Researcher: The target is a DUF6188 family protein from Paenibacillus. The site is a patch of strands and loops toward its C-terminus, mixing aromatic, small and acidic residues.

Target sequence: MQRNTSNINFVSVIGQKVNEINRMYPILILDDGHLTIECPWRLRKGNRVIVGQPETKIEDKKDKAFLEFEEALVGNTIKDIIHYEDISDLSVAFDGDVYLDLFHDSSWYEGWQLQGPGSFFVVSTPGGGYSHWKED

Starting minibinder, 90 residues: MSRRQELYHRLLPILREFHRELRDAILAGEVPDEEVAAFFAERDPGIDALLEAEGIDYIRVEQDGRRYYLVFYNAAEEEVGRLRLPGFDR

Co-folded model of the target and the binder:
Amino acid sequence: MQRNTSNINFVSVIGQKVNEINRMYPILILDDGHLTIECPWRLRKGNRVIVGQPETKIEDKKDKAFLEFEEALVGNTIKDIIHYEDISDLSVAFDGDVYLDLFHDSSWYEGWQLQGPGSFFVVSTPGGGYSHWKED
Amino acid sequence: MSRRQELYHRLLPILREFHRELRDAILAGEVPDEEVAAFFAERDPGIDALLEAEGIDYIRVEQDGRRYYLVFYNAAEEEVGRLRLPGFDR
């Protein structure tokens, strides 16, 4: 099944580096912006899943899971972003054949928020919609 | 938090609570484009101040295929943002 991609222009976010990660949600802190993740996610390298959100929910695995997540992403650069129009899943491609997939899964809660330079802002909204503000 | 993020956070509870009312009125043609902002301001008066502060002149309900959006325009009639309205797909 082919999925519709949205027409959001991510040019101001593409090329930014992940400077640090807050494990709480998690949050990727970018050069000028951030990506807050409050939904299921997986990190891939090529066709292999490296780590996903379930590992961070297991007490004796969560530190290693976050270390793998951080090792892949801190210092890495965003190469492309695909936002899927109908249900607001997000796929973020980085250098090194690394991908972070976000899955909006709530009828009640937001899933993810992407803040870029200036007024650029996208949030996946309850039910799988989204709100987008253009860079001013 | 930016004023545009604050605007979104103020719109969301209204959309959640009054989703069916707004959807039914829009689909019946009972809410003209120029009254969309008023619908929100009647339920949260602070929205008018945020719209003005961000240079948002009006809000339109727009359709693209089966999808509906609230689209925010400045005084130059340029789109500055939008919010997809889930559950309006028909």

Modeller: All structures and outcomes here are computed predictions, plausible but untested by measurement. The model cannot place the starting binder on the target with confidence.

Researcher: Each replacement is made on the binder, in the running best. What does p.Val80Trp do, in strand 3?

Modeller: It is predicted to weaken binding and is dropped. Tryptophan is much bulkier than valine, but neither version docks reliably, so contacts cannot explain the loss.

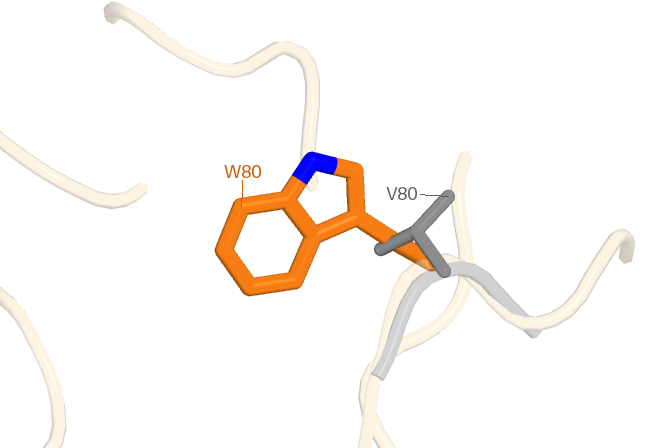
The p.Val80Trp site, old side chain gray and new orange, with no target residue (blue in other close-ups) near enough to draw. Dashes in these pictures mark polar contacts in a single prediction; the text follows the consensus of the predictions, so the two can differ.

Researcher: And p.Tyr69His, in strand 2?

Modeller: That is expected to hurt, so tyrosine stays. Histidine is shorter and more polar, though without a settled pose the cause is unclear.

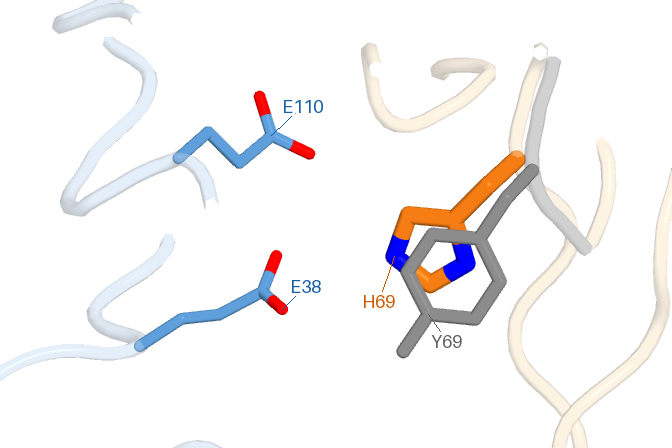
The p.Tyr69His site with target Glu38 and Glu110, the old binder overlaid on the new pose.

Researcher: What about p.Gln5Trp, in helix 1?

Modeller: Predicted affinity is about unchanged. Trading an amide for a large aromatic ring leaves the placement uncertain, and the starting design remains the running best.

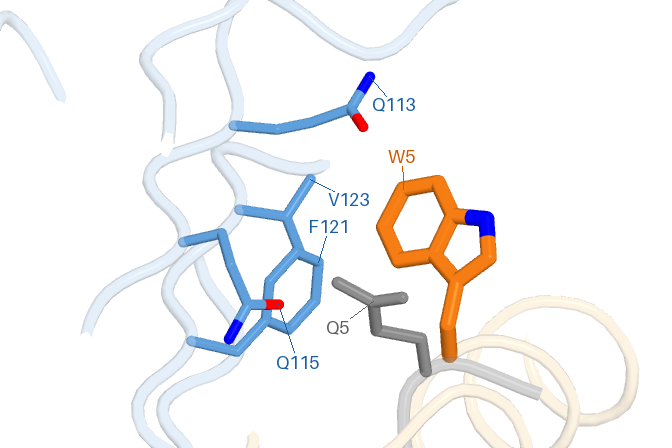
The p.Gln5Trp site with target Gln113, Gln115, Phe121 and Val123.

Researcher: Back in strand 3, how does p.Val80Gln fare?

Modeller: It is predicted to be harmful, again without a reliable pose. Both an aromatic and a polar substitute do worse, perhaps because beta-branched valine suits a strand. Valine stays.

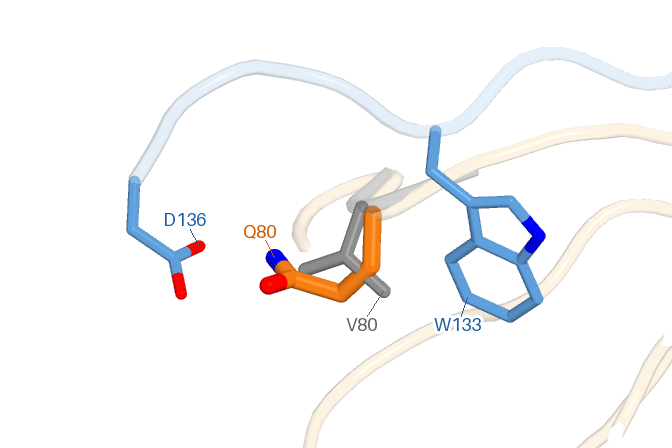
The p.Val80Gln site with target Trp133 and Asp136.

Researcher: What does p.Arg67Lys do, in strand 2?

Modeller: It is predicted to be harmless, but brings no gain and is not kept. The positive charge is preserved, and the docking remains unresolved.

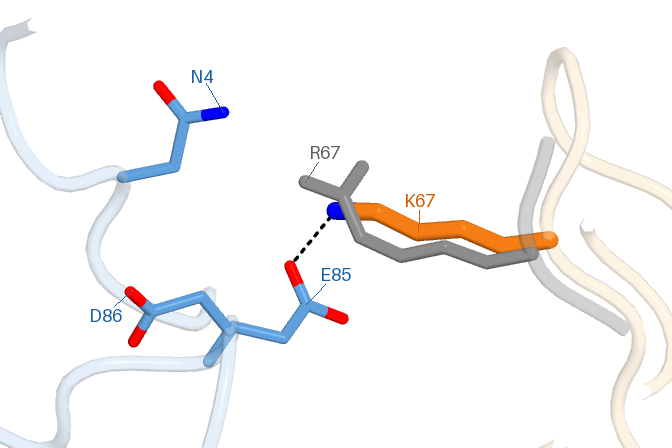
The p.Arg67Lys site with target Asn4, Glu85 and Asp86.

Researcher: And p.Gly46Glu, in helix 3?

Modeller: This is predicted to strengthen binding and becomes the running best. The binder now takes a defined pose, yet its Glu46 makes no consistent target contact. Replacing flexible glycine may steady the helix, an indirect effect that the contacts cannot confirm.

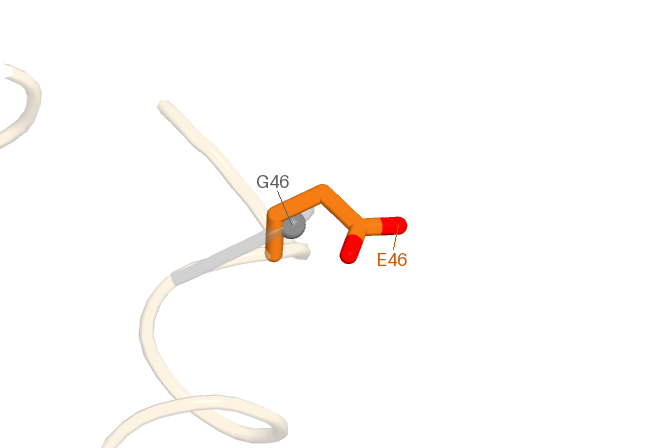
The p.Gly46Glu site, with no target residue near enough to draw.

Researcher: How does p.Gly81Ala fare, in strand 3?

Modeller: The variant is less likely to bind, by the model. Binder Gly81 just grazes target His132 and Trp133, and with alanine the pose becomes uncertain. There may be too little room for even a methyl group, and glycine stays.

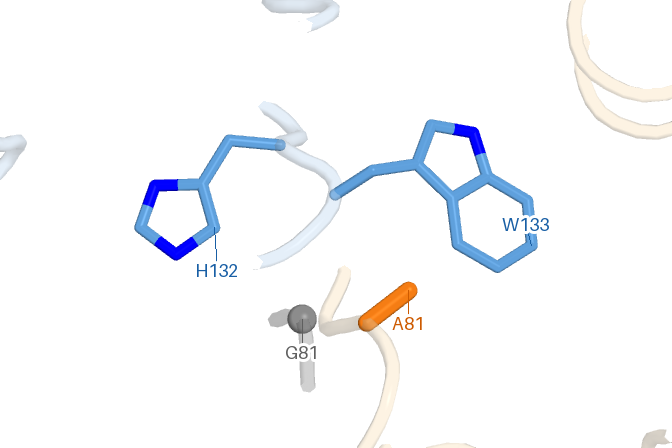
The p.Gly81Ala site with target His132 and Trp133.

Researcher: What about p.Arg67Ile, in strand 2?

Modeller: Predicted affinity decreases, so arginine stays. Binder Arg67 rests against target Glu85 and forms a salt bridge with target Asp86, whereas isoleucine leaves no dependable pose. Since lysine is tolerated, albeit in an earlier background, this acidic loop probably favors a positive partner.

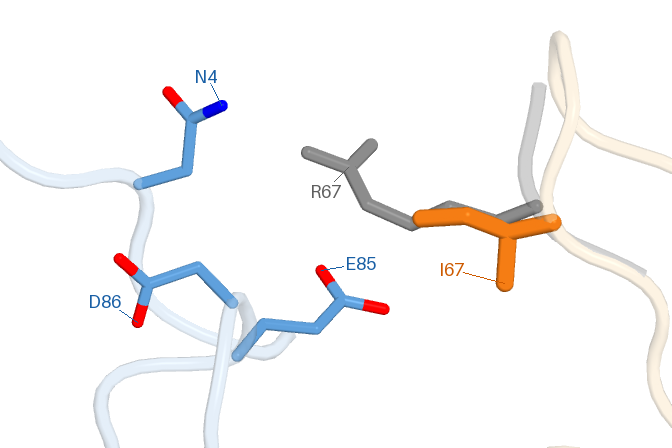
The p.Arg67Ile site with target Asn4, Glu85 and Asp86.

Researcher: The next round is p.Arg84Glu, in strand 3. What happens?

Modeller: It is predicted to be helpful and is carried forward. The arginine hydrogen-bonds to the backbone of target Glu85 and Asp86 and lies against target Asp86, Gly129 and Tyr130. Glutamate keeps only the Gly129 contact and the position's backbone-to-backbone bond with Tyr130.

The gains come elsewhere. Binder Arg4 bonds to the backbone of target Lys134, binder Tyr8 meets target Phe121, and binder Arg67 bonds to the backbone of target Asp86. Perhaps removing one of two arginines at the same loop lets the wider interface settle.

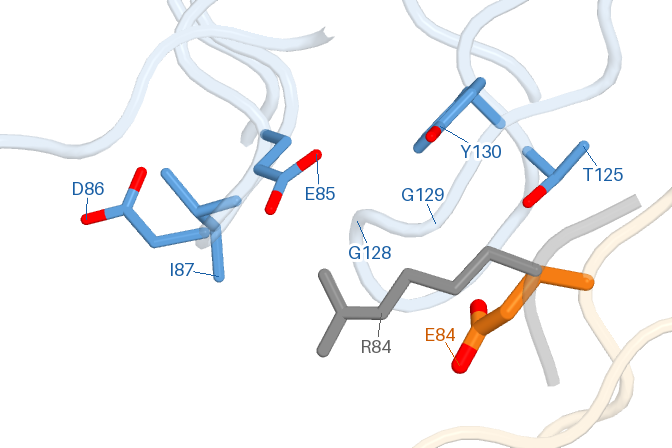
The p.Arg84Glu site with target Glu85, Asp86, Gly129 and Tyr130.

Researcher: What does p.Gly81Ala do in this new background?

Modeller: It is predicted to weaken binding greatly and is dropped. Glycine's light touch on target His132 and Trp133 again gives way to an uncertain pose. Two such results suggest that the strand needs glycine's small size or backbone freedom here.

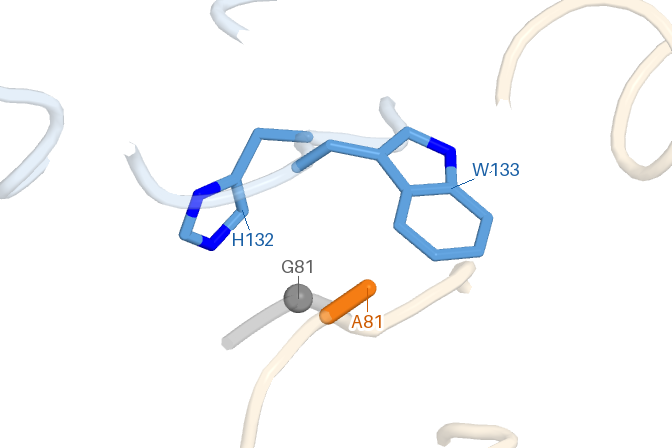
The p.Gly81Ala site beside target His132 and Trp133.

Researcher: And p.Leu7Met, in helix 1?

Modeller: That is expected to hurt badly, so leucine stays. Binder Leu7 sits against target Trp133, and with methionine the model no longer places the binder reliably. Both are hydrophobic, but branched leucine may fit the indole ring better than a longer, floppier chain.

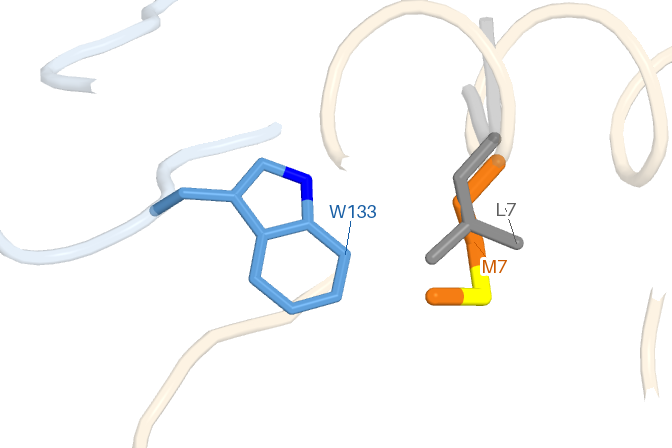
The p.Leu7Met site with target Trp133.

Researcher: Further along that helix, how does p.Arg16Glu fare?

Modeller: It is predicted to be harmful and is not kept. Binder Arg16 lies against target Trp108 and hydrogen-bonds to its backbone. Glutamate holds no lasting contact, and binder Leu12 also loses touch with target Pro126. Arginine can stack on an aromatic ring and donate to a carbonyl, which plausibly explains why a short acid cannot stand in.

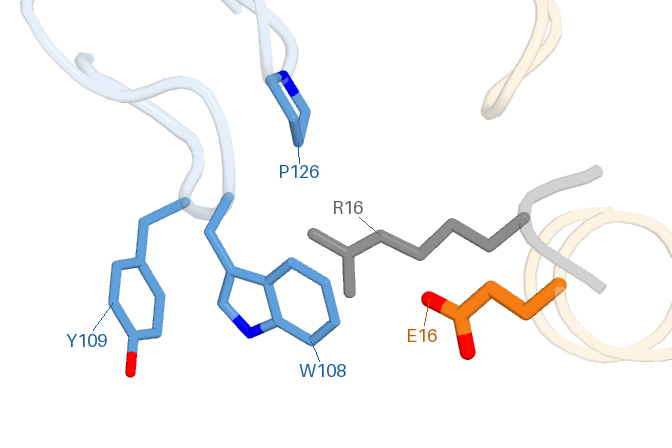
The p.Arg16Glu site with target Trp108, Tyr109 and Pro126.

Researcher: What about p.Glu79Leu, in the loop before strand 3?

Modeller: Predicted affinity decreases sharply, and glutamate stays. The backbone of binder Glu79 hydrogen-bonds to target Lys134, while the leucine variant has no trustworthy pose. Leucine could make that same bond, so the contact alone does not explain the loss. Attraction to the lysine, or the loop's shape, may matter.

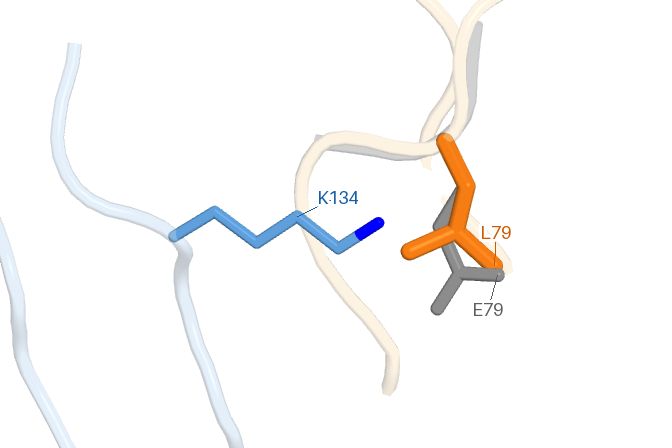
The p.Glu79Leu site with target Lys134, the variant overlaid on the earlier pose.

Researcher: And p.Pro86Arg, in the loop after that strand?

Modeller: It is predicted to strengthen binding greatly and joins the running best. Proline has no persistent target contact. Arginine hydrogen-bonds to the backbone of target Asp86 and Gly128 and nestles against target Gly127 and Gly128. Glycines leave their backbone accessible, which likely suits a long side chain with several donors.

Helix 1 shifts its contacts too. Binder Ser2 takes over from Gln5 in bonding to target Gln115, and binder Arg4 gains target Phe121 and the backbone of Ser119. Binder Tyr8 loses its packing with target Glu110 and Thr125.

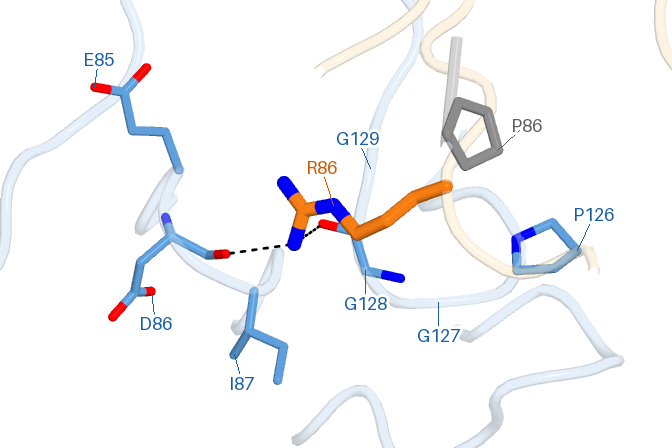
The p.Pro86Arg site with target Glu85, Asp86, Gly127 and Gly128.

Researcher: What does p.Leu22Phe do, in helix 1?

Modeller: Predicted affinity increases, and the replacement is kept. Neither side chain consistently touches the target, so the larger ring may act through the binder's own packing. Binder Gln5 regains its bond to target Gln115, and binder Tyr8 again meets target Glu110 and Thr125. The contacts just gained by binder Ser2 and Arg4 disappear.

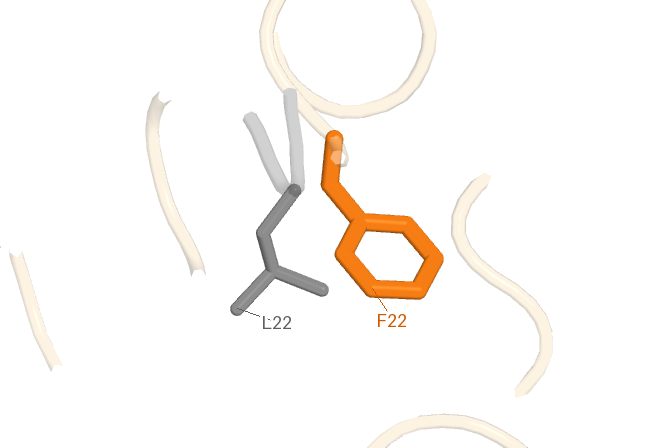
The p.Leu22Phe site, the old binder overlaid on the new pose, with no target residue near enough to draw.

Researcher: How does p.Arg86Thr fare, in the loop after strand 3?

Modeller: The variant is far less likely to bind, by the model, so arginine stays. Binder Arg86 here bonds to the backbone of target Glu85, Asp86 and Gly128. Threonine makes no stable contact and is probably too short to bridge those two loops.

Binder Arg67 gains a bond to the backbone of target Asp86, but it and binder Tyr69 lose contacts with target Glu85. Binder Gln5 also loses its bond to target Gln115.

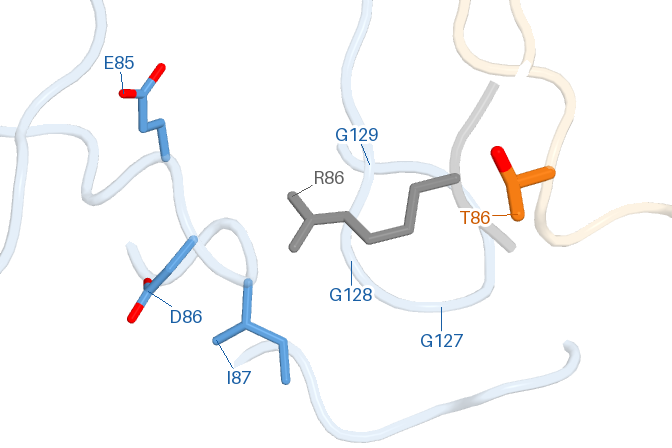
The p.Arg86Thr site with target Glu85, Asp86, Gly127 and Gly128.

Researcher: Which design is best overall?

Modeller: The one carrying p.Leu22Phe/p.Gly46Glu/p.Arg84Glu/p.Pro86Arg. Its interface is confidently modelled, and its predicted binding is far stronger than the starting design's.

Final sequence: MSRRQELYHRLLPILREFHREFRDAILAGEVPDEEVAAFFAERDPEIDALLEAEGIDYIRVEQDGRRYYLVFYNAAEEEVGRLELRGFDR

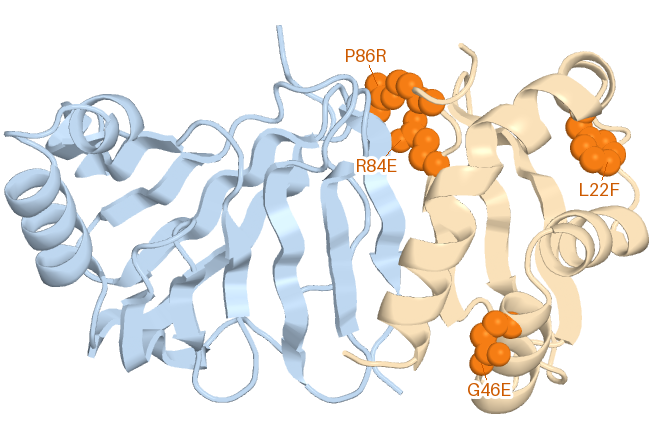
The whole final complex, target pale blue and binder pale orange, with side chains that differ from the start as orange spheres.

Researcher: What does this target want from a binder?

Modeller: The predictions favor a strand paired with the target's own. Binder Val80, Arg82 and Glu84 bond backbone to backbone with target Lys134, His132 and Tyr130, respectively. Valine is preferred at binder position 80, glycine at 81, and glutamate at 79 and 84.

They also favor long hydrogen-bond donors at the target's acidic Glu85 and Asp86 loop. Binder Arg67, Tyr69 and Arg86 supply these, with Arg86 also reaching the backbone of target Gly128.

Hydrophobic packing complements those bonds. Binder Leu7 and Phe72 cover target Trp133, binder Tyr8 covers target Phe121 and Val123, and binder Phe88 meets target Pro126, though of these only Leu7 is probed by a replacement. Target Trp108 prefers arginine to glutamate at binder position 16. Away from the interface, binder Phe22 and Glu46 appear to help indirectly.

On the binder, the predictions argue against adding a side chain at 81, putting methionine at 7 or histidine at 69, trading the charges at 67 or 79 for hydrophobic groups, and shortening the arginine at 86.